# Substitutions in a minibinder against the stabilin-1 FAS1 domain

The target was the FAS1 domain of mouse stabilin-1.

Target sequence: YGDIIQELEANAHFSAFSQWFKNSSITLPADSRVTALVPSESAIRRLSLEDQAFWLQPKMLPELARAHFLQGAFSEEELARLNGQQVATLSATTRWQIHNISGKVWVQNATVDVPDLLATNGILHIVSQVL

Starting minibinder: SAIRRFMNRVFSGVFEPVLARAGRRRRRRLRRRFRRKFRRIFRRFIRGEFDDYEEFAEEVRELLEELEEEVDQ

Predicted structure:
């Protein structure tokens, strides 16, 4: 498997998020690992027109993208152990609350649906909502 | 709306950790006051009164420093 960017580009299930990431022009840290929280294609299609108009502005898309990367590589099991705690994102203004409810891991209001997709510089999870 | 959710998310991520260090009564008063101050900055951002997100984030950081000073008293 490749790095996060290579994995985002290689998988058709990441097509829309990969395009958001590319258009955001953000960079990932060179010397540390991250967790990519990739919304499913259906989660992206469920965004209202108002939400799309807000987030797709050039000044906002980078912050949306940054919020989908946790600082550090967390497996689903590691996230489950963080129940009740917040985890920092690449956005300076955004942290996510982690919940473990009957074995189901939530990041803020999204469930982890397809966990533990590996990359050389981190881990990817498919999540049920745009964060 | 995405705008309101984003506003609340920024407030929660930036200010609530510092508010948590205050006692319960003081926390409630400070939260109300700083939420109002933050909303003014946020409205300016939405109206396009900042050149970029980094300028907005700097104003938010300055407000956070004000809160930190209040909590430390």
């Amino acid at each position: 498997y490749g790095d996060i960017i290579q994995e985002l580009e290689a998988n058709a299930h990441f097509s829309a998020f990969s395009q958001w990431f590319k258009n955001s022009s953000i960079t990932l840290p060179a010397d540390s690992r991250v967790t990519a929280l990739v919304p499913s294609e259906s989660a992206i299609r469920r965004l209202s027109l108002e939400d799309q108009a807000f987030w797709l502005q050039p000044k906002m898309l980078p912050e949306l993208a940054r919020a989908h990367f946790l600082q550090g590589a967390f497996s689903e099991e590691e996230l489950a152990r963080l129940n009740g705690q917040q985890v920092a994102t690449l956005s300076a203004t955004t942290r996510w609350q982690i919940h473990n409810i009957s074995g189901k891991v939530w990041v803020q209001n999204a469930t982890v649906d397809v966990p533990d997709l590996l990359a050389t510089n981190g881990i990817l999870h498919i999540v049920s909502q745009v964060l | 709306s995405a705008i309101r959710r984003f506003m609340n998310r920024v407030f929660s991520g930036v200010f609530e950790p510092v508010l948590a260090r205050a006692g319960r009564r003081r926390r409630r008063r400070l939260r109300r006051r700083f939420r109002r101050k933050f909303r003014r900055i946020f409205r300016r951002f939405i109206r396009g009164e900042f050149d970029d997100y980094e300028e907005f984030a700097e104003e938010v950081r300055e407000l956070l420093e004000e809160l930190e000073e209040e909590v430390d008293q």

All structures and binding changes described here were computed from predicted complexes, and none was measured.

## 1. I3H and R9N

Both substitutions lay in the binder's first helix. I3 packed on target F54, while R9 lay against target W55, T94 and W96 and hydrogen-bonded to the L131 backbone.

The modelled interface improved, and both were kept. H3 still met F54, and the shorter N9 retained W96 and hydrogen-bonded to target Q108. Binder R5 traded its salt bridge with target D51 for a hydrogen bond to the V130 backbone. A compact polar residue may suit position 9, but neither substitution was tested alone.

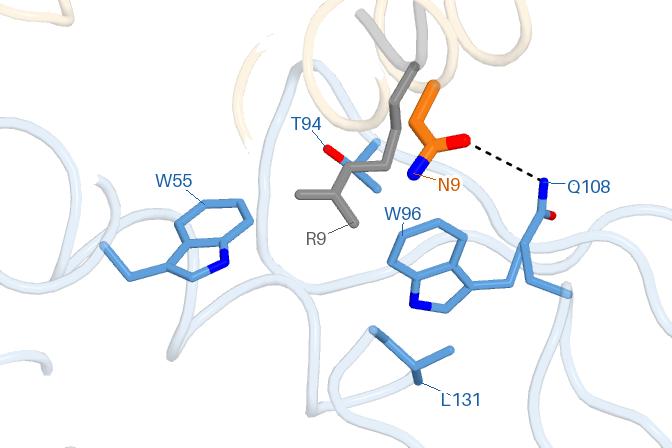
R9N beside target W55, T94, W96, Q108 and L131, with the old side chain gray, the new one orange and target residues blue. Each close-up shows one of several predicted models, with close polar atoms joined by dashes; the discussion ignores those that don't recur across predictions.

## 2. Y53F

Y53, in the binder's third helix, packed on target E63 and T93 and hydrogen-bonded to T93.

This candidate came out behind in the prediction and was dropped. Phenylalanine preserved the packing but lost the hydrogen bond, suggesting that the tyrosine hydroxyl mattered.

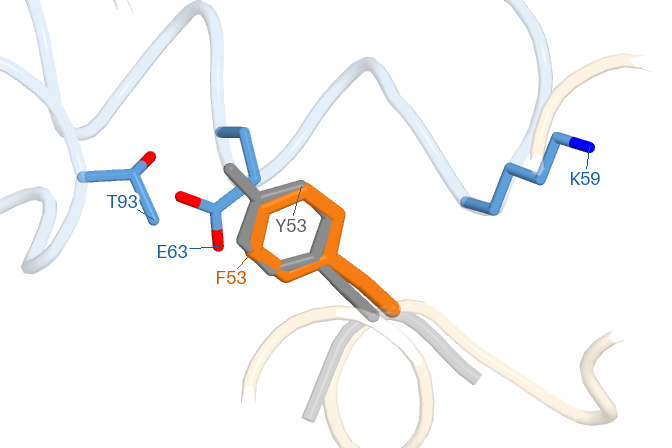
Y53F with target K59, E63 and T93.

## 3. F6L

F6 extended from the first helix onto a hydrophobic patch formed by target F54, W55 and M60.

The predicted effect was positive, and L6 was carried forward. Leucine kept F54 and W55, binder Y53 took over the contact with M60, and binder R5 lost its hydrogen bond. The smaller side chain may have let the helices settle more closely around the patch.

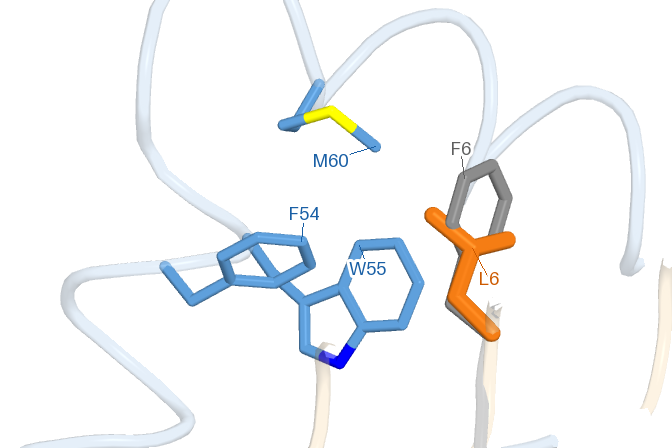
F6L against target F54, W55 and M60.

## 4. Y53G

Binder Y53 now touched target M60 as well as E63 and T93.

Glycine was predicted to impair binding severely, and no reliable pose emerged. It removed both ring and hydroxyl and may also have loosened the helix. Tyrosine stayed.

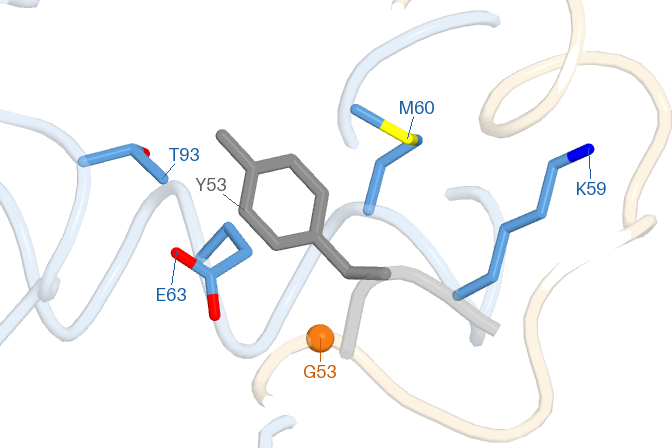
Y53G near target K59, M60, E63 and T93.

## 5. S12L

S12, in the first helix, only grazed target Q86.

The score was essentially level with the best design so far, and serine was retained. L12 hydrogen-bonded to Q86 through its backbone, but the larger hydrophobic side chain apparently found little to bury at this polar edge.

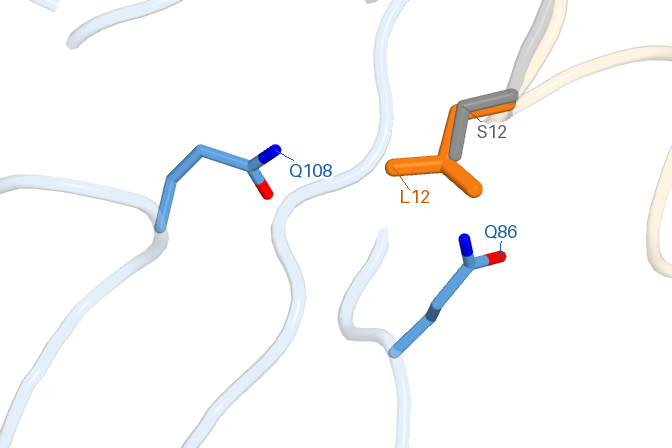
S12L beside target Q86 and Q108.

## 6. H3F

Binder H3 rested against target F54.

The modelled interface deteriorated sharply, leaving the binder without a dependable placement, and the candidate was discarded. Although aromatic rings often pack well together, phenylalanine may have been too bulky here.

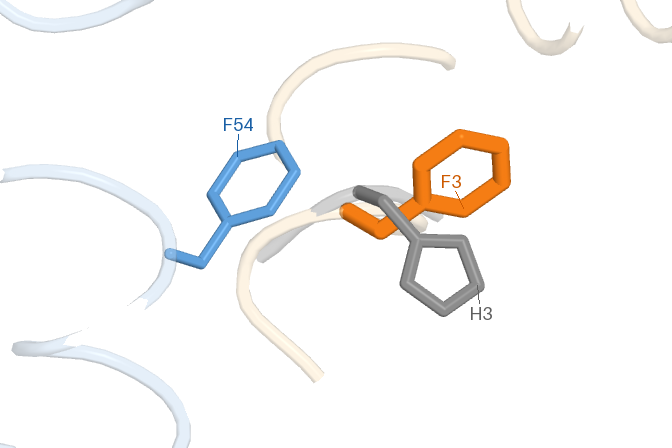
H3F next to target F54.

## 7. A2S

A2, at the start of the first helix, packed on target D51, F54 and W55 and made a backbone hydrogen bond to D51.

Serine was inferior by the score and was not adopted. It kept the backbone bond and added hydrogen bonds to D51 and W55, but no longer packed on D51. Those bonds may not have repaid the cost of stripping water from a hydroxyl in a site suited to a methyl group.

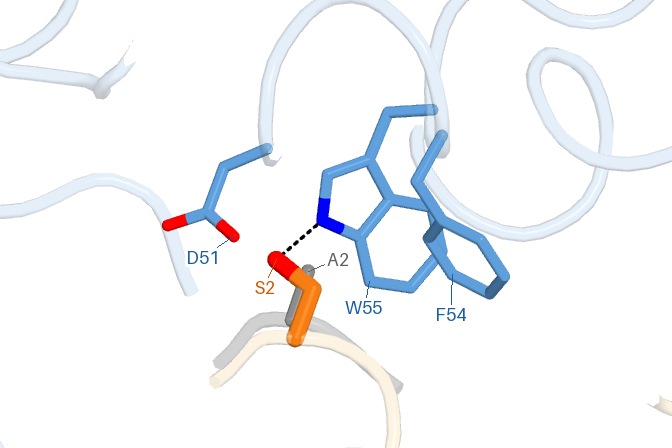
A2S among target D51, F54 and W55.

## 8. M7R and F45L

M7, in the first helix, had no persistent target contact. F45, in the second, packed on target K59 and M60 and made a backbone hydrogen bond to K59.

The pair came out ahead in the prediction and was retained. R7 made no lasting contact either, and L45 touched only M60. The backbone bond to K59 now came from binder F50, in a loop. Binder E54 gained a salt bridge with target R66, and binder R5 regained its bond to V130. A smaller residue at 45 may have allowed this rearrangement, although a contribution from R7 could not be excluded.

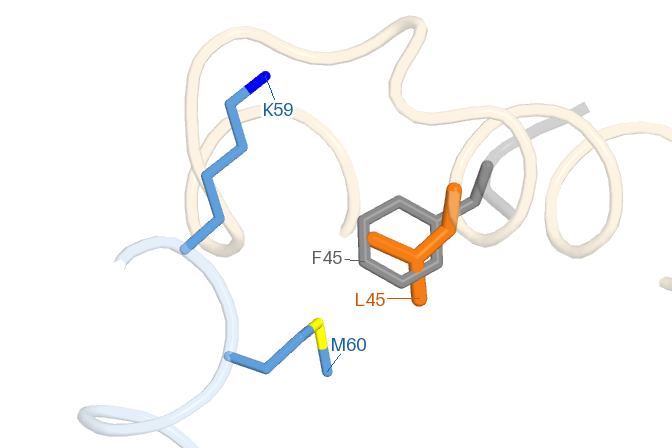
F45L with target K59 and M60.

## 9. A2H and Y53N

Binder A2 sat against target D51, F54 and W55, and binder Y53 against M60, E63 and T93.

The predicted effect was strongly negative, with no credible pose, so both were rejected. Histidine could have crowded the first site, and asparagine could have underfilled the second. Either might have been enough.

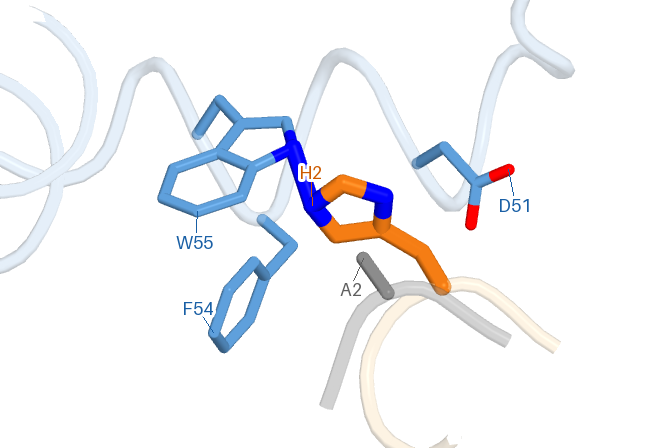
A2H near target D51, F54 and W55.

## 10. Y53L

Binder Y53 combined packing on target M60, E63 and T93 with its hydrogen bond to T93.

Leucine fell far behind in the prediction, giving no trustworthy complex, and was dropped. Together with the milder loss for Y53F, this suggested that the site needed a flat ring as well as a hydroxyl, and that hydrophobicity alone was insufficient.

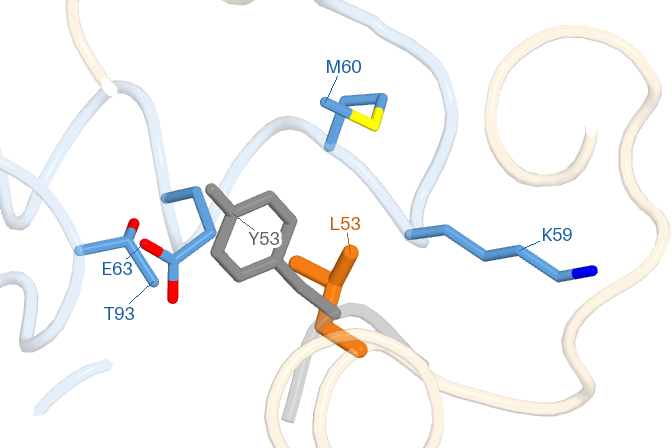
Y53L alongside target K59, M60, E63 and T93.

## 11. A20H and G48S

A20, in the first helix, made no consistent target contact. G48, in the loop after the second helix, brushed target K59.

The candidate was far inferior by the score, could not be placed with confidence, and was set aside. The contacts did not explain this. The loop may have needed a backbone conformation favored by glycine, but G48S was not tested alone.

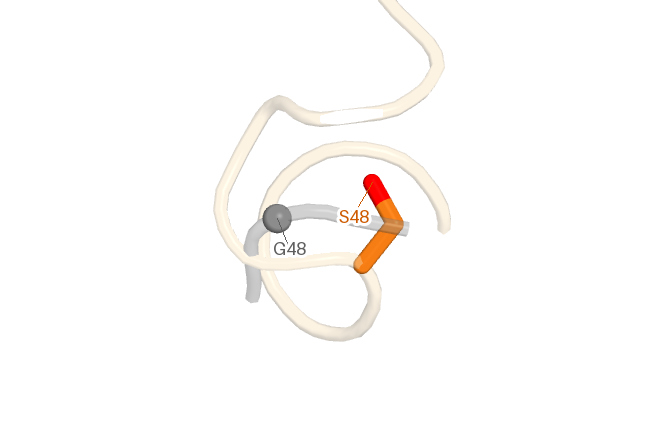
G48S, with no target residue close enough to be drawn.

## 12. H3P

H3 still packed on target F54 from the first turn of the binder's first helix.

Proline was predicted to improve binding and entered the best design so far. It maintained the F54 contact, while binder R5 and E54 lost their links to target V130 and R66, which therefore seemed dispensable. Proline is often tolerated in a helix's first turn, where it may have stiffened the backbone while offering F54 a compact nonpolar ring.

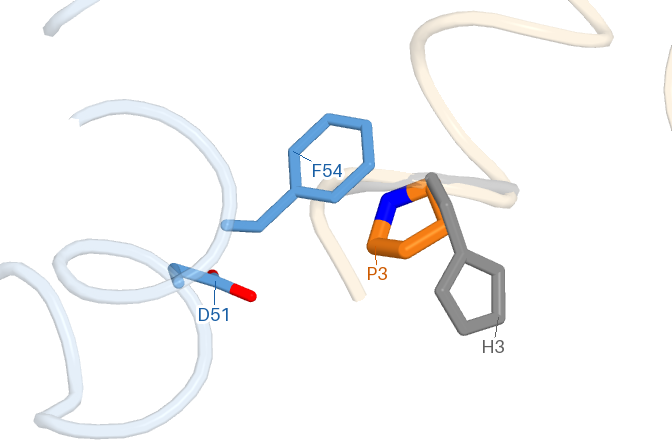
H3P beside target D51 and F54.

## 13. P3D and R5W

Binder P3 packed on target F54, and nearby R5 lightly touched target D51, N109 and V130.

The modelled interface deteriorated greatly, and neither substitution was kept. The binder shifted, and neither D3 nor W5 held a stable contact. Aspartate was plausibly a poor partner for F54, especially near the acidic D51, but the bulky tryptophan may also have contributed.

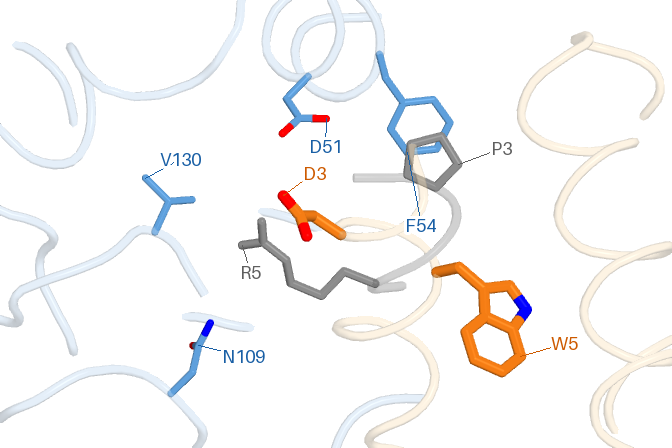
R5W and P3D with target D51, F54, N109 and V130.

## 14. N9W and Y53F

Binder N9 by now only packed on target W96, while Y53 retained its packing and its hydrogen bond to target T93.

This candidate came out far behind in the prediction and was discarded. W9 spread across target W96, Q108, N109 and L131, and F53 kept its packing but lost the hydrogen bond. The wider contact did not rescue Y53F and may have added strain, since Y53F alone had cost less in an earlier design.

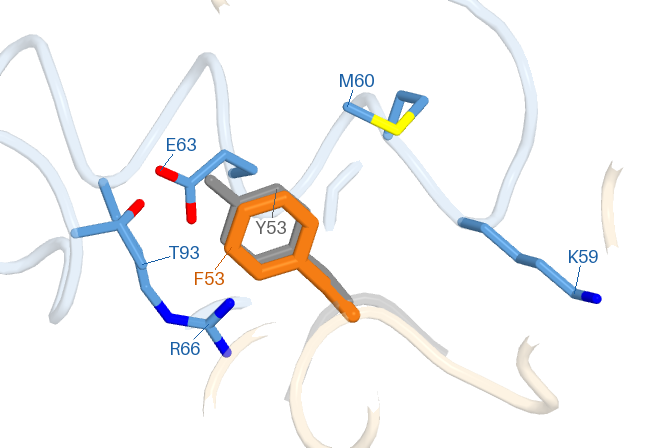
Y53F near target K59, M60, E63, R66 and T93.

## 15. A2R and N9M

In the first helix, A2 nestled against target D51, F54 and W55, and N9 against W96.

The pair was predicted to impair binding heavily, produced no convincing pose, and was rejected. Arginine could in principle pair with D51, but was probably too large for the alanine site. The effect of methionine could not be separated.

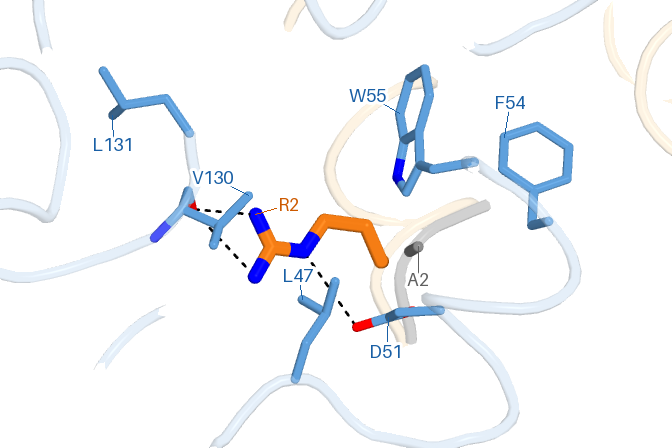
A2R among target L47, D51, F54, W55, V130 and L131.

## 16. S1N and L45W

The binder's terminal S1 grazed target D51, and L45 now had only marginal contact with target M60.

The predicted effect was markedly negative, so both original residues stayed. N1 remained peripheral. W45 packed on target K59 and M60 and made a backbone hydrogen bond to K59, while binder R5 bonded to V130 again. However, binder F50 lost its bond to K59, and Y53 lost M60. The large ring may have displaced more useful contacts, though S1N was not ruled out.

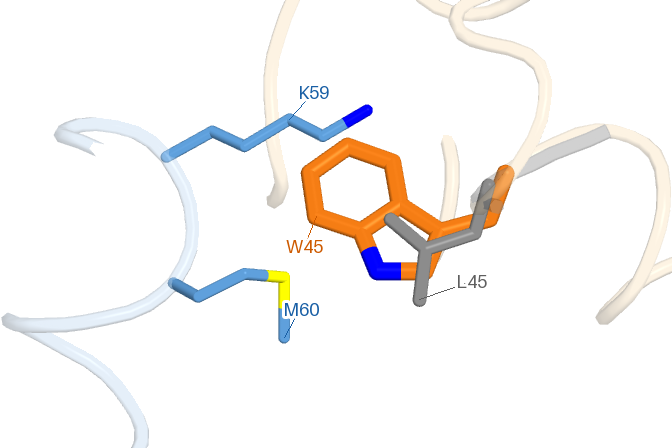
L45W against target K59 and M60.

## 17. L45K

Binder L45 sat at the fringe of target M60.

Lysine was much inferior by the score and was dropped. It formed a salt bridge with target E63 but approached the like-charged R66, and the binder moved. Binder V10, V14 and F38 gained packing on target W55, R95 and T93, respectively, while A2 lost its hold on D51 and F54. The new charge may have drawn the binder out of a better arrangement.

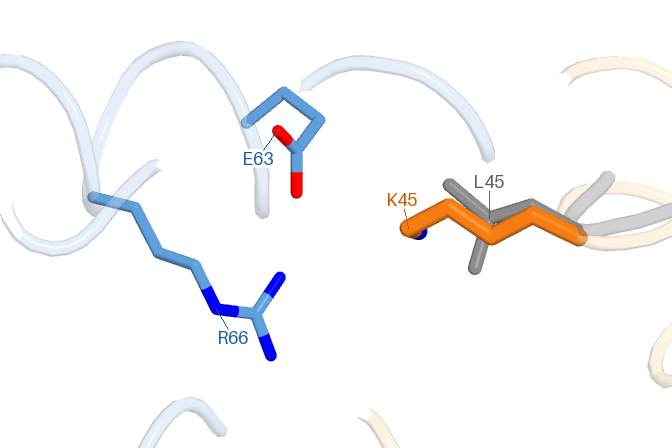
L45K with target E63 and R66, the old binder superimposed on the new pose.

## 18. P3I and I46F

P3 in the first helix and I46 in the second both packed on target F54.

The modelled interface deteriorated, and the pair was not kept. I3 still packed on F54, but F46 hardly reached it. The return of the links from binder R5 to target V130 and binder E54 to target R66 did not compensate. Poorer packing at 46 or the loss of proline's rigidity could have been responsible.

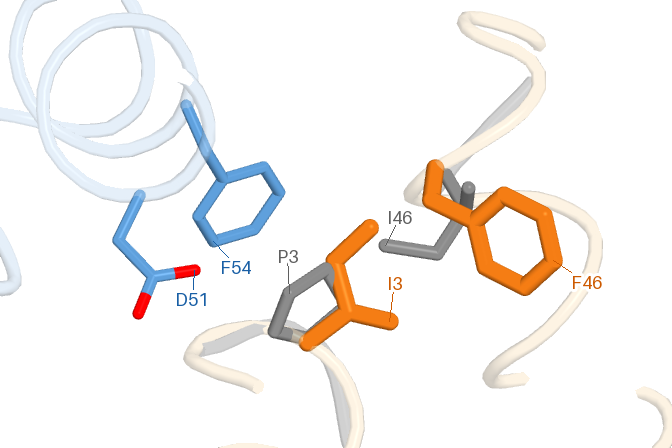
P3I and I46F near target D51 and F54.

## The final design and the target's preferences

Candidate 12 was the best overall, carrying I3P, F6L, M7R, R9N and F45L. It scored far better than the start, and its interface was predicted with confidence.

Final minibinder: SAPRRLRNNVFSGVFEPVLARAGRRRRRRLRRRFRRKFRRIFRRLIRGEFDDYEEFAEEVRELLEELEEEVDQ

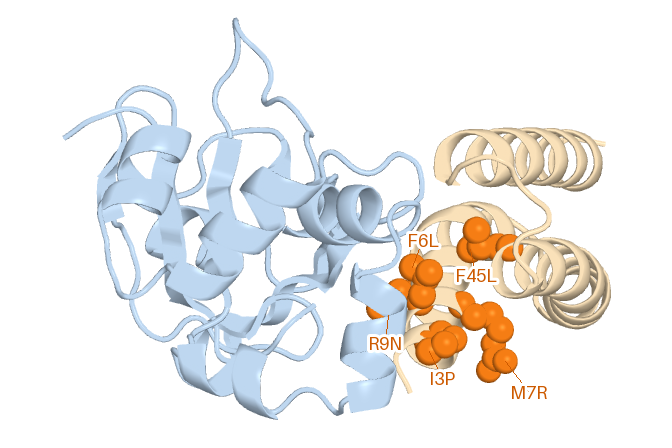
The final complex, with the target pale blue, the binder pale orange and side chains that differ from the start as orange spheres.

The predictions favor compact nonpolar side chains around target F54 and W55: alanine at binder position 2, proline at 3, leucine at 6 and isoleucine at 46. They also favor tyrosine at 53, with its ring against target M60, E63 and T93 and a hydrogen bond to T93. Binder V10 and V14 covered T93 too, but were never varied. Asparagine at 9, against target W96, and leucine at 45, alongside the backbone bond from binder F50 to target K59, are favored with less certainty because each arrived with another substitution.

The predictions argue against larger or polar residues at 2, phenylalanine at 3, lysine at 45 and every tested replacement of Y53. Paired substitutions also cast doubt on tryptophan at 9 or 45 and on replacing G48. Extra hydrogen bonds or salt bridges appear to offer little when they come at the expense of close packing on the target's hydrophobic patch.